User: How can a small helical binder grip a surface that is greasy in one place and charged in the next? The target is the small ribosomal subunit protein uS2 from the Parcubacteria group, and the binder is a 76-residue minibinder.
Target sequence: MIKEMHQAGVHVGRQKSSTDPKMKPFIFGLKSNLQIIDLEKSAEKLSVALDLLRKIAQGGGKIIFVGTKPAARKTVEEAAKRCGQPYVTLRWLGGTLTNFSTISKRINYLKDLERKKETGELKKYTKKEQLTLERKLAELTEQLGGLKNLDKLPDAVFVADVKENEIVVKEAKIKKIPVVGLINTNANPTTIEYPIPANTNAASSIKYLVNKIAEAILSSAAAAEEPEATAAGKKA
Starting binder, the first baseline: DEEEIARTVDEAAAKYQEFLANLPEPDEDSDDAETRRKFRELLRRILRALGKGDPKRTITLLEAFEYHFLILEAGQ

Here is the predicted structure of the unmutated complex.
Amino acid sequence: MIKEMHQAGVHVGRQKSSTDPKMKPFIFGLKSNLQIIDLEKSAEKLSVALDLLRKIAQGGGKIIFVGTKPAARKTVEEAAKRCGQPYVTLRWLGGTLTNFSTISKRINYLKDLERKKETGELKKYTKKEQLTLERKLAELTEQLGGLKNLDKLPDAVFVADVKENEIVVKEAKIKKIPVVGLINTNANPTTIEYPIPANTNAASSIKYLVNKIAEAILSSAAAAEEPEATAAGKKA
Amino acid sequence: DEEEIARTVDEAAAKYQEFLANLPEPDEDSDDAETRRKFRELLRRILRALGKGDPKRTITLLEAFEYHFLILEAGQ
Repeated sequence: MIKEMHQAGVHVGRQKSSTDPKMKPFIFGLKSNLQIIDLEKSAEKLSVALDLLRKIAQGGGKIIFVGTKPAARKTVEEAAKRCGQPYVTLRWLGGTLTNFSTISKRINYLKDLERKKETGELKKYTKKEQLTLERKLAELTEQLGGLKNLDKLPDAVFVADVKENEIVVKEAKIKKIPVVGLINTNANPTTIEYPIPANTNAASSIKYLVNKIAEAILSSAAAAEEPEATAAGKKA
Repeated sequence: DEEEIARTVDEAAAKYQEFLANLPEPDEDSDDAETRRKFRELLRRILRALGKGDPKRTITLLEAFEYHFLILEAGQ
């Protein structure tokens, strides 16, 4: 694990002047004015976070993957889709967790517009009305397309860069939803329960960590779909 | 193997001591002094894990030692 983290550049922090004091326990040294993240601690924190996410996945829970930085968007979206989890990769709408009842209604409207487009039902409207509805569909897809399989508050949120997505962290805290987050040397790790000290700038670092998280979710979900014979053995 | 792991630990420790022998003593409150304290603590933890017969933890800690040393020394 440490070798793979080193190869991916997980250890490369930010300049010393930007260091959050609370990150100091996760820093091993300084090289070329860049803080070097302690890979032992990154590996330890990743393992703790994976244990949480495995348990949630085994219980059939939902984990929203959030990655809005350009370097994270594609990797986060692909990983979330691969493990069947909701995601936000363009922008997080304020109130997604704290006003979920309203967001849930908007998700349902998005699904209804998609159905109407697929069935040709939109063609019964005027050309002007069709253009308006197509614009609305595009807007809702951009905002909420990754959340279509979310019918209740998630059991956890994964954030590919805590500093970039502070509003997500604040909403999750209000709703008492655990946050797993990649956190570079310029952010306060005590704002979330499951910090993973890591390089949040390099696509290789993000890809390595996000793929580890998705793999853990996938393997746990597959185990939860045990054969009926195995389930009967548990009753004995 | 435990014997091979112990030999690798000894080699890493010797390499680090040789590196230190070529450097001036740092100021006590400097970043360099703190990093040297972290390497020393990591070596103590490696030796403790080795003595307890925990090869998995010994290898993990040894990797942490070697890669941090490579990063900080290889920035030559």

Reply: The target's site mixes nonpolar side chains (I2, F28, L30, I36, L39) with charged ones (K3, K31, E40, E44), so a binder must bury grease without stranding charge. In the starting model, binder helices 2 and 3 do this work. F39 and L42 lie against target F28, Y67 covers I2, K3 and H6, and R45 pairs with E40. The structures and the effects discussed here are all computed, the effects from scores of the modelled interface, and nothing was measured in an experiment.

User: What would you expect if D31L, F39V and H68M were applied together to the binder and then tested against the target?

Reply: Expect much weaker binding, according to the prediction, so the baseline stays. On helix 2, D31 forms a salt bridge with target K16 and F39 rests on F28. On helix 3, H68 touches F28, D38 and L39 and hydrogen-bonds to the backbone of L39. With the edits, the model no longer settles on a trustworthy placement, so the new contacts can't be read. One likely factor is that methionine can't replace histidine's hydrogen bond, but the three edits aren't separated.

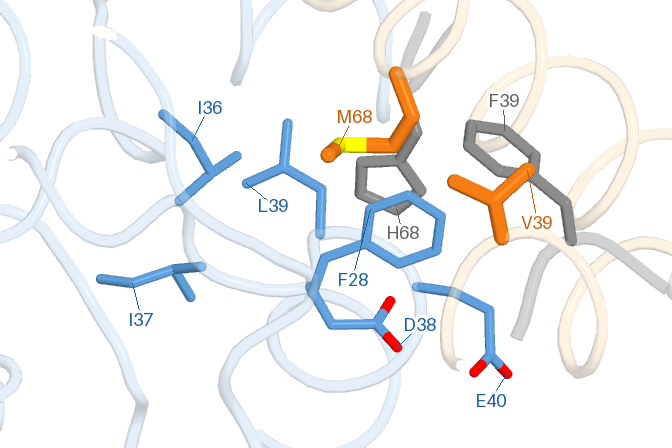
Close-up of H68M and F39V, old side chains gray and new ones orange, with target residues F28, I36, I37, D38, L39 and E40 in blue. Each close-up shows one of several predicted models, with close polar atoms joined by dashes; the discussion ignores those that don't recur across predictions.

User: Could you say whether after E63R and A64P, both on helix 3, the binder attaches to the target better than before?

Reply: No, it is predicted to attach far less well, and neither edit is kept. E63 lies against target I2, while A64 only grazes I2 and E40. The edited design has no reliable modelled pose. Proline fits poorly inside a helix, so A64P may disturb the helix that carries much of the interface. E63R also reverses a charge, and its share is unknown.

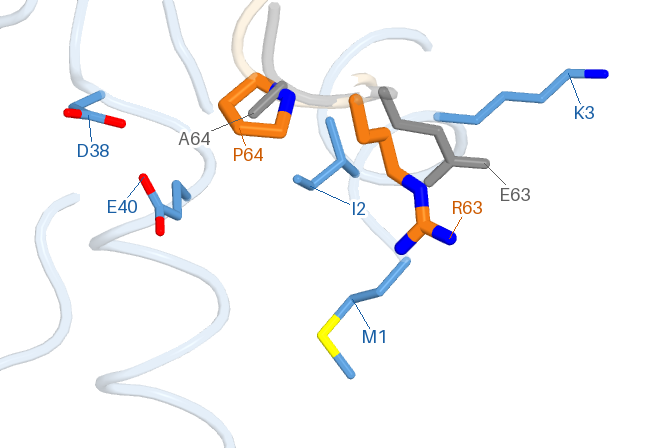
Close-up of E63R and A64P laid onto the earlier design's pose, with target residues M1, I2, K3, D38 and E40.

User: Do F19K, T35W and L72F make this binder a better binder?

Reply: Yes, a better one by prediction, and all three edits enter the baseline. On helix 2, T35 hardly reaches F28 and G29. W35 covers F28, G29, L30 and I36 and hydrogen-bonds to the backbone of L30. On helix 3, L72 gives up its contact with F28 and G29 when it becomes phenylalanine, and K19 on helix 1 touches nothing steadily, as F19 did before it. D31 loses its salt bridge with K16, while K38 adds a hydrogen bond to the backbone of F28. The broad, mostly nonpolar tryptophan probably suits this greasy strand, though the edits were only judged together.

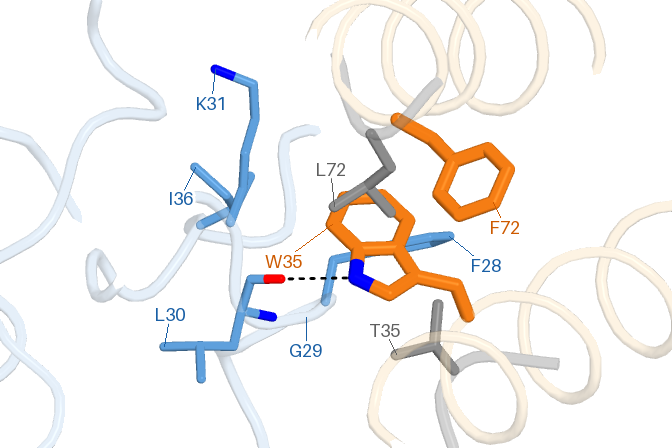
Close-up of T35W and L72F, with target residues F28, G29, L30, K31 and I36.

User: On that baseline, what would you expect if R45F and R57V were applied and then tested against the target?

Reply: Expect much weaker binding, the model suggests, so both arginines stay. R45 on helix 2 and R57 on helix 3 each form a salt bridge with target E40. Phenylalanine and valine carry no charge, which would leave E40 without either partner. That probably matters here, although the edited complex has no dependable pose to confirm it.

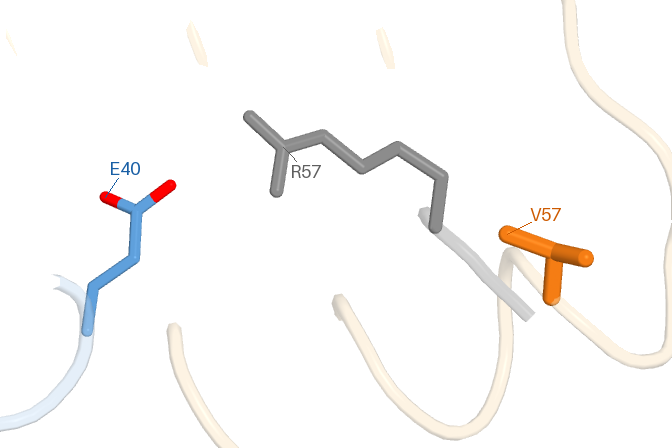
Close-up of R57V laid onto the earlier design's pose, with target residue E40.

User: Would the binder attach better than before after D31I, Y67H and G75Q?

Reply: No, the prediction is that it attaches far less well, and the edits are dropped. This time the pose can be read. Y67 covers I2, K3 and H6. H67 keeps I2 and H6, reaches H11 and L39, and gains a hydrogen bond to H6, but loses K3. I31 has less contact with L30 than D31 had, and Q75 still only brushes K31. Elsewhere, E63 leaves I2 and H68 loses both its packing on L39 and its hydrogen bond to that residue's backbone. Histidine's smaller ring may hold this patch less well, but the edits can't be told apart.

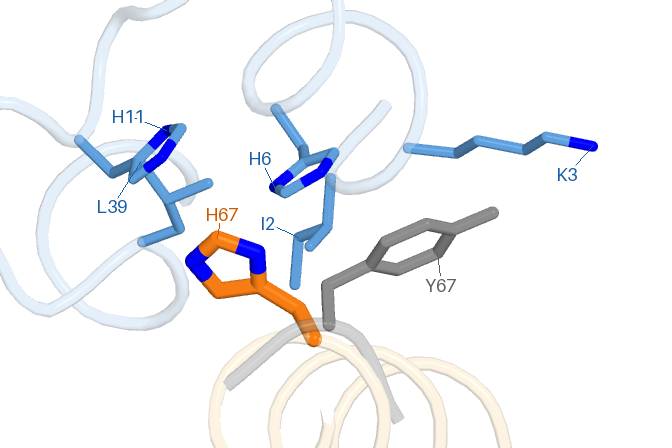
Close-up of Y67H, with target residues I2, K3, H6, H11 and L39.

User: Is the binder a better one with H68W and G75Y?

Reply: No, a much worse one in the prediction, and the baseline is unchanged. H68 sits against F28, D38 and L39 and hydrogen-bonds to the backbone of L39, while G75, near the end of helix 3, scarcely meets K31. Both replacements are far bulkier, and the model can't place the result with confidence. Crowding is a reasonable guess, with no way to say which edit causes more of it.

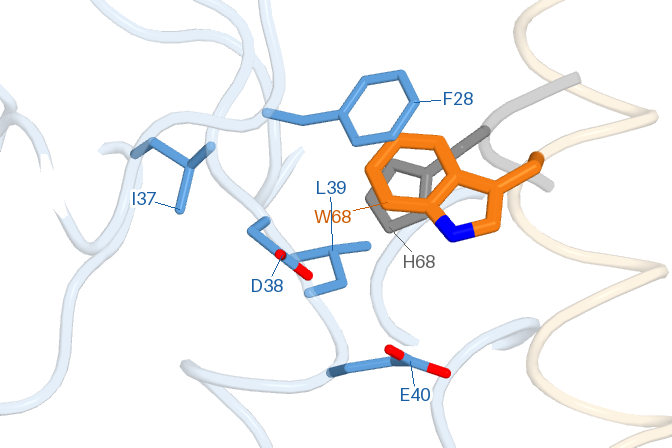
Close-up of H68W, with target residues F28, I37, D38, L39 and E40.

User: What would you expect from K38W, L61R and A64F, tested together against the target?

Reply: Expect far weaker binding, as predicted, so none of the three is adopted. K38 on helix 2 lies on F28 and hydrogen-bonds to the backbone of I27 and F28. On helix 3, L61 lightly touches E40, and A64 lightly touches I2 and E40. No confident placement remains after the edits. Tryptophan lacks lysine's charged, flexible end, so those backbone bonds are probably hard to replace. The other two edits could matter as much.

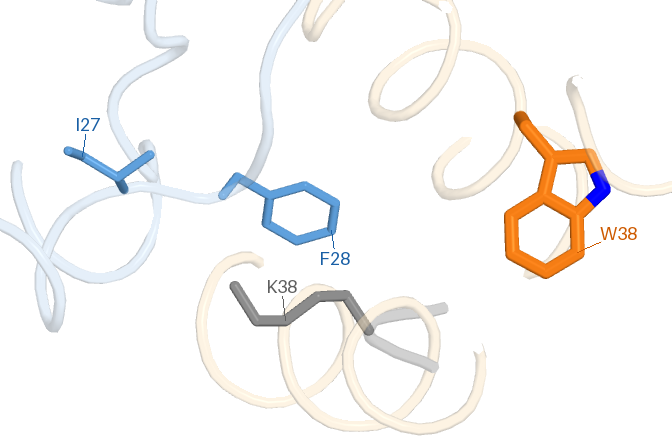
Close-up of K38W laid onto the earlier design's pose, with target residues I27 and F28.

User: And after K19R and L61D, does the binder attach to the target better than before?

Reply: No, much less well by the model's estimate, and K19 and L61 remain. K19 on helix 1 has no steady target contact, and arginine keeps its positive charge. L61 on helix 3 sits at the edge of E40, so aspartate would bring a negative charge close to another one. Repulsion is a plausible cause, but the pose is too uncertain to show it.

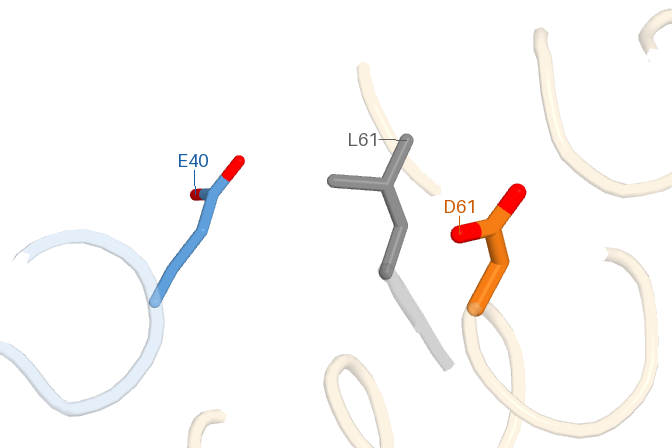
Close-up of L61D laid onto the earlier design's pose, with target residue E40.

User: Do H68L and I71S, both on helix 3, make a better binder?

Reply: No, the prediction is a far worse one, so the baseline holds. H68 contacts F28, D38 and L39 and bonds to the backbone of L39, and I71 fills space against H6, H11 and I36. Leucine can't make that hydrogen bond, and serine is smaller and more polar than isoleucine. Either loss could be damaging, and the model finds no pose it can trust.

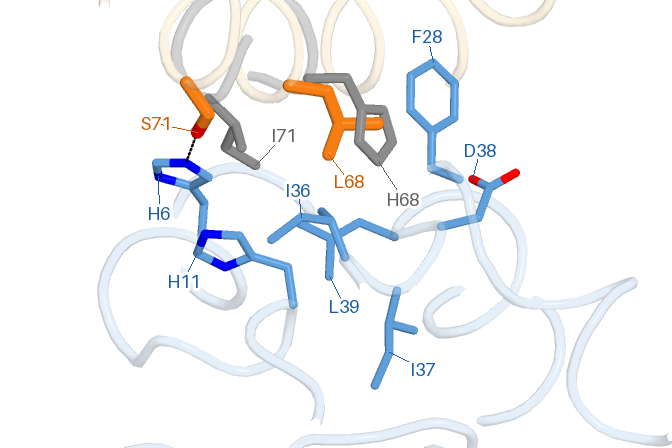
Close-up of H68L and I71S, with target residues H6, H11, F28, I36, I37, D38 and L39.

User: What would you expect if E3K on helix 1 and T60F on helix 3 were applied and then tested against the target?

Reply: Expect stronger binding, on the model's evidence, and both edits join the baseline. T60 only skims I2, whereas F60 lies across I2, A43 and the side chains of E40 and E44. A larger nonpolar surface probably helps there. Position 3 has no steady target contact before or after, so the contacts don't show what E3K contributes.

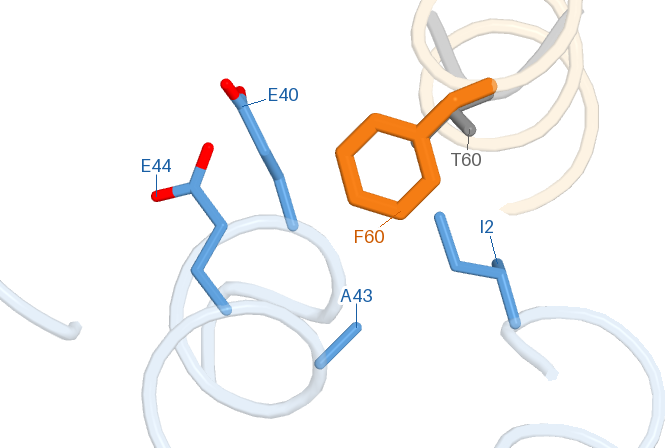
Close-up of T60F, with target residues I2, E40, A43 and E44.

User: With those in place, would L47M and L62A let the binder attach better?

Reply: No, it is predicted to attach less well, and both leucines stay. L47 on helix 2 and L62 on helix 3 have no steady contact with the target, and neither do their replacements. The contacts therefore don't explain the drop. An effect on the binder's own packing is possible but not shown.

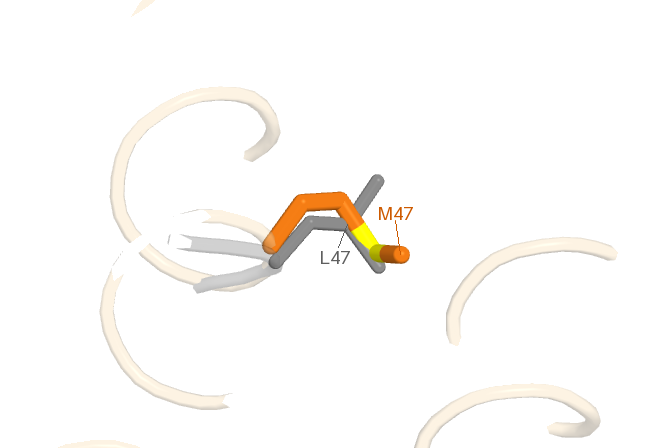
Close-up of L47M, with no target residue close enough to be drawn.

User: Do F60Y and E73Q, again on helix 3, make this a better binder?

Reply: No, a worse one in the prediction, so F60 and E73 are kept. Y60 still covers I2, E40 and A43 and gains a hydrogen bond to the backbone of E40, but it loses contact with E44. E73 lightly touches K31, and Q73 does not. The added hydrogen bond doesn't make up for the rest. Losing a negative charge near a lysine may contribute, though the two edits weren't tried apart.

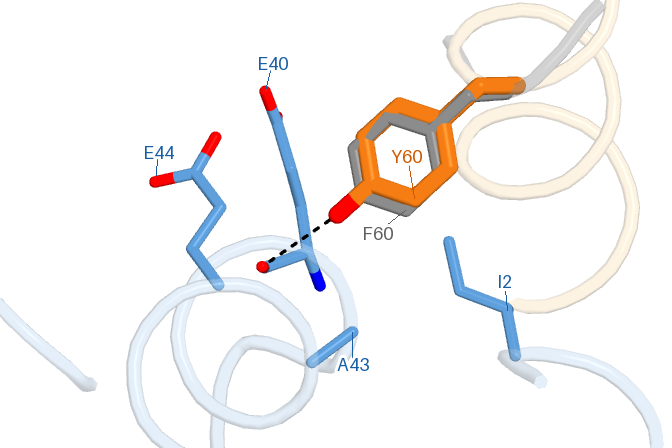
Close-up of F60Y, with target residues I2, E40, A43 and E44.

User: What would you expect from R45H and Y67W, tested against the target?

Reply: Expect much weaker binding, the computation says, and neither edit is carried forward. R45 forms a salt bridge with E40, and Y67 covers I2, K3 and H6. Histidine is a less dependable positive charge than arginine, which may weaken the hold on E40. Tryptophan is also bulkier than tyrosine. With no confident pose, the two effects can't be weighed.

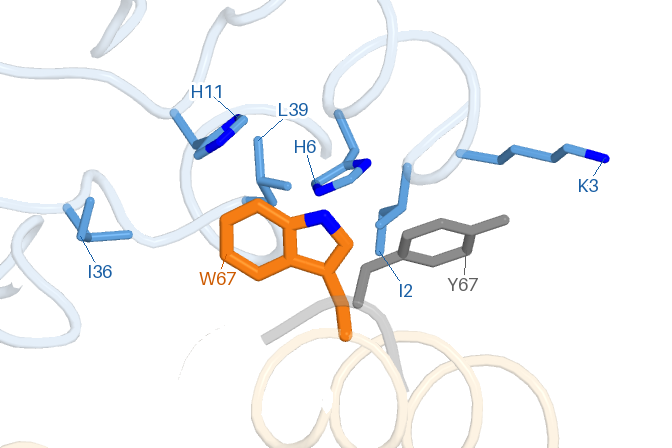
Close-up of Y67W laid onto the earlier design's pose, with target residues I2, K3, H6, H11, I36 and L39.

User: Could A64N and L70F improve how the binder attaches?

Reply: No, the model has it attaching far less well, despite new contacts, so the baseline stands. A64 merely brushes I2 and E40, while N64 hydrogen-bonds to D38 and to the backbone of E40 and rests on E40. Meanwhile F60 loses E44, and I71 trades H6 for K31. Position 70 doesn't steadily touch the target either way. The polar gains may cost some nonpolar contact, but that hardly accounts for so large a fall.

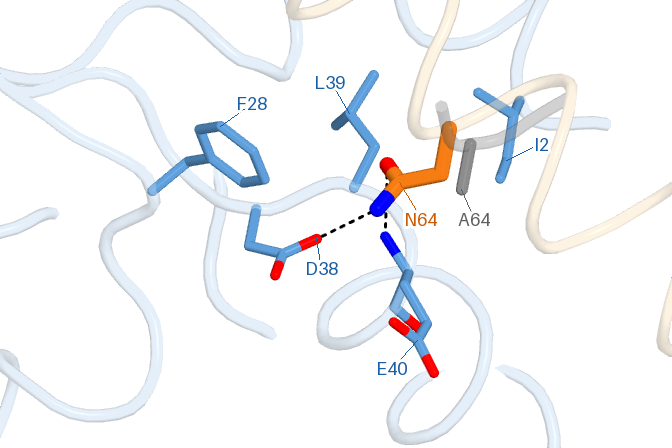
Close-up of A64N, with target residues I2, F28, D38, L39 and E40.

User: Is it a better binder with E11K on helix 1 and L43Y on helix 2?

Reply: Yes, a better one by prediction, and both edits enter the baseline. Neither position has a steady target contact before or after, so the interface doesn't explain the gain. One edit reverses a charge and the other adds a polar aromatic ring, and nothing here separates them.

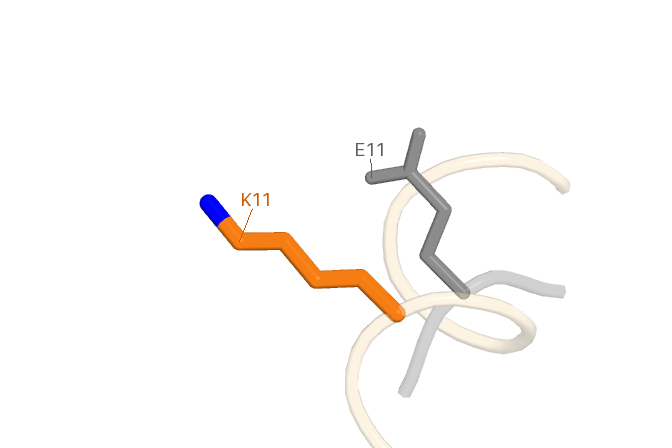
Close-up of E11K, with no target residue close enough to be drawn.

User: From there, what would you expect if R44N and L62A were applied and then tested against the target?

Reply: Expect far weaker binding, in the model's view, so the baseline keeps R44 and L62. Neither residue steadily touches the target, yet the edited design loses its confident pose. The contacts give no reason. All they show is that a position away from the interface can still matter to the prediction.

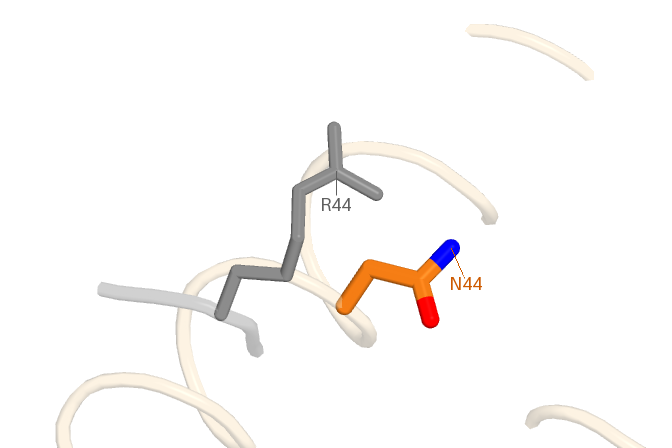
Close-up of R44N laid onto the earlier design's pose, with no target residue close enough to be drawn.

User: And after I59R, L62A and F69I, all on helix 3, does the binder attach better than before?

Reply: No, less well, the prediction says, and the edits are not kept. None of the three positions has a steady target contact before or after, so the cause isn't visible at the interface. Two large nonpolar side chains shrink or change shape and a third gives way to a charge, which might disturb the binder itself.

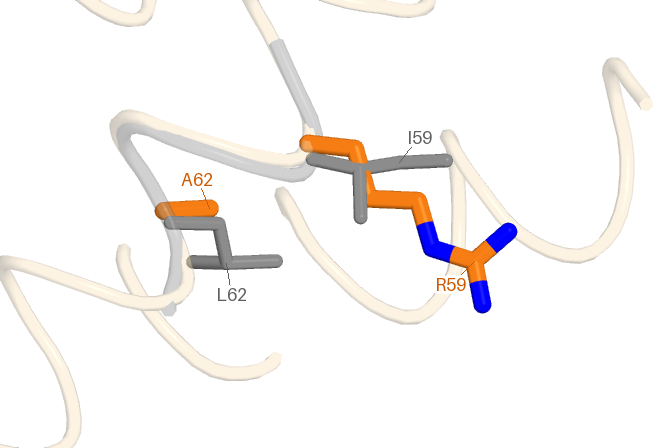
Close-up of I59R and L62A, with no target residue close enough to be drawn.

User: Which design is the best overall, then?

Reply: The one that gained E11K and L43Y, on top of F19K, T35W, L72F, E3K and T60F. It is predicted to bind far better than the starting design, with a confident modelled interface.
Best design: DEKEIARTVDKAAAKYQEKLANLPEPDEDSDDAEWRRKFRELYRRILRALGKGDPKRTIFLLEAFEYHFLIFEAGQ

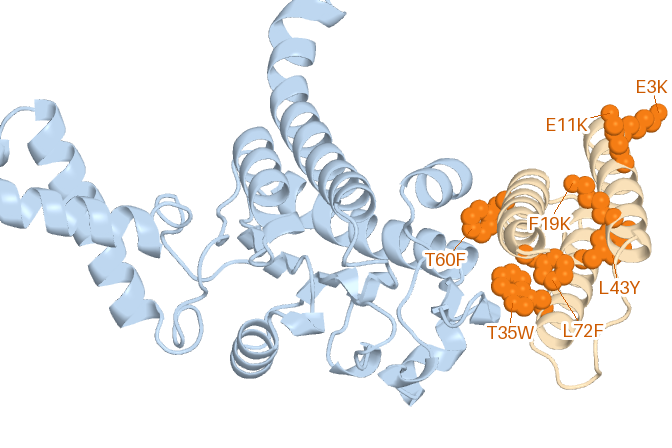
The whole final complex, target pale blue and binder pale orange, with the side chains that differ from the start as orange spheres.

User: So what does this target want from a binder?

Reply: The predictions favor a broad nonpolar surface framed by well-placed charges. On helix 2, they favor a large aromatic at 35 over F28, G29, L30 and I36, a lysine at 38 reaching the backbone of I27 and F28, and phenylalanine at 39 on F28. Arginines at 45 and 57 answer the target's E40, and R57 also pairs with E44 in the final model.

On helix 3, phenylalanine at 60 suits I2, A43 and the flanks of E40 and E44, and tyrosine there fared worse alongside E73Q. Y67 covers I2, K3 and H6, and I71 fills the space by H6, H11 and I36. H68 combines packing with a hydrogen bond to the backbone of L39, and methionine, tryptophan and leucine all failed there, each with other edits.

What to avoid is uncharged or weakly charged side chains facing E40, charged replacements for L61, and proline, phenylalanine or asparagine at 64. New hydrogen bonds are no guarantee, since Y67H, F60Y and A64N each gained one in designs that fared worse. Positions away from the target need care too: L62A appeared in three designs, all predicted worse, though never alone. Because edits came in groups, these remain leanings to test one at a time.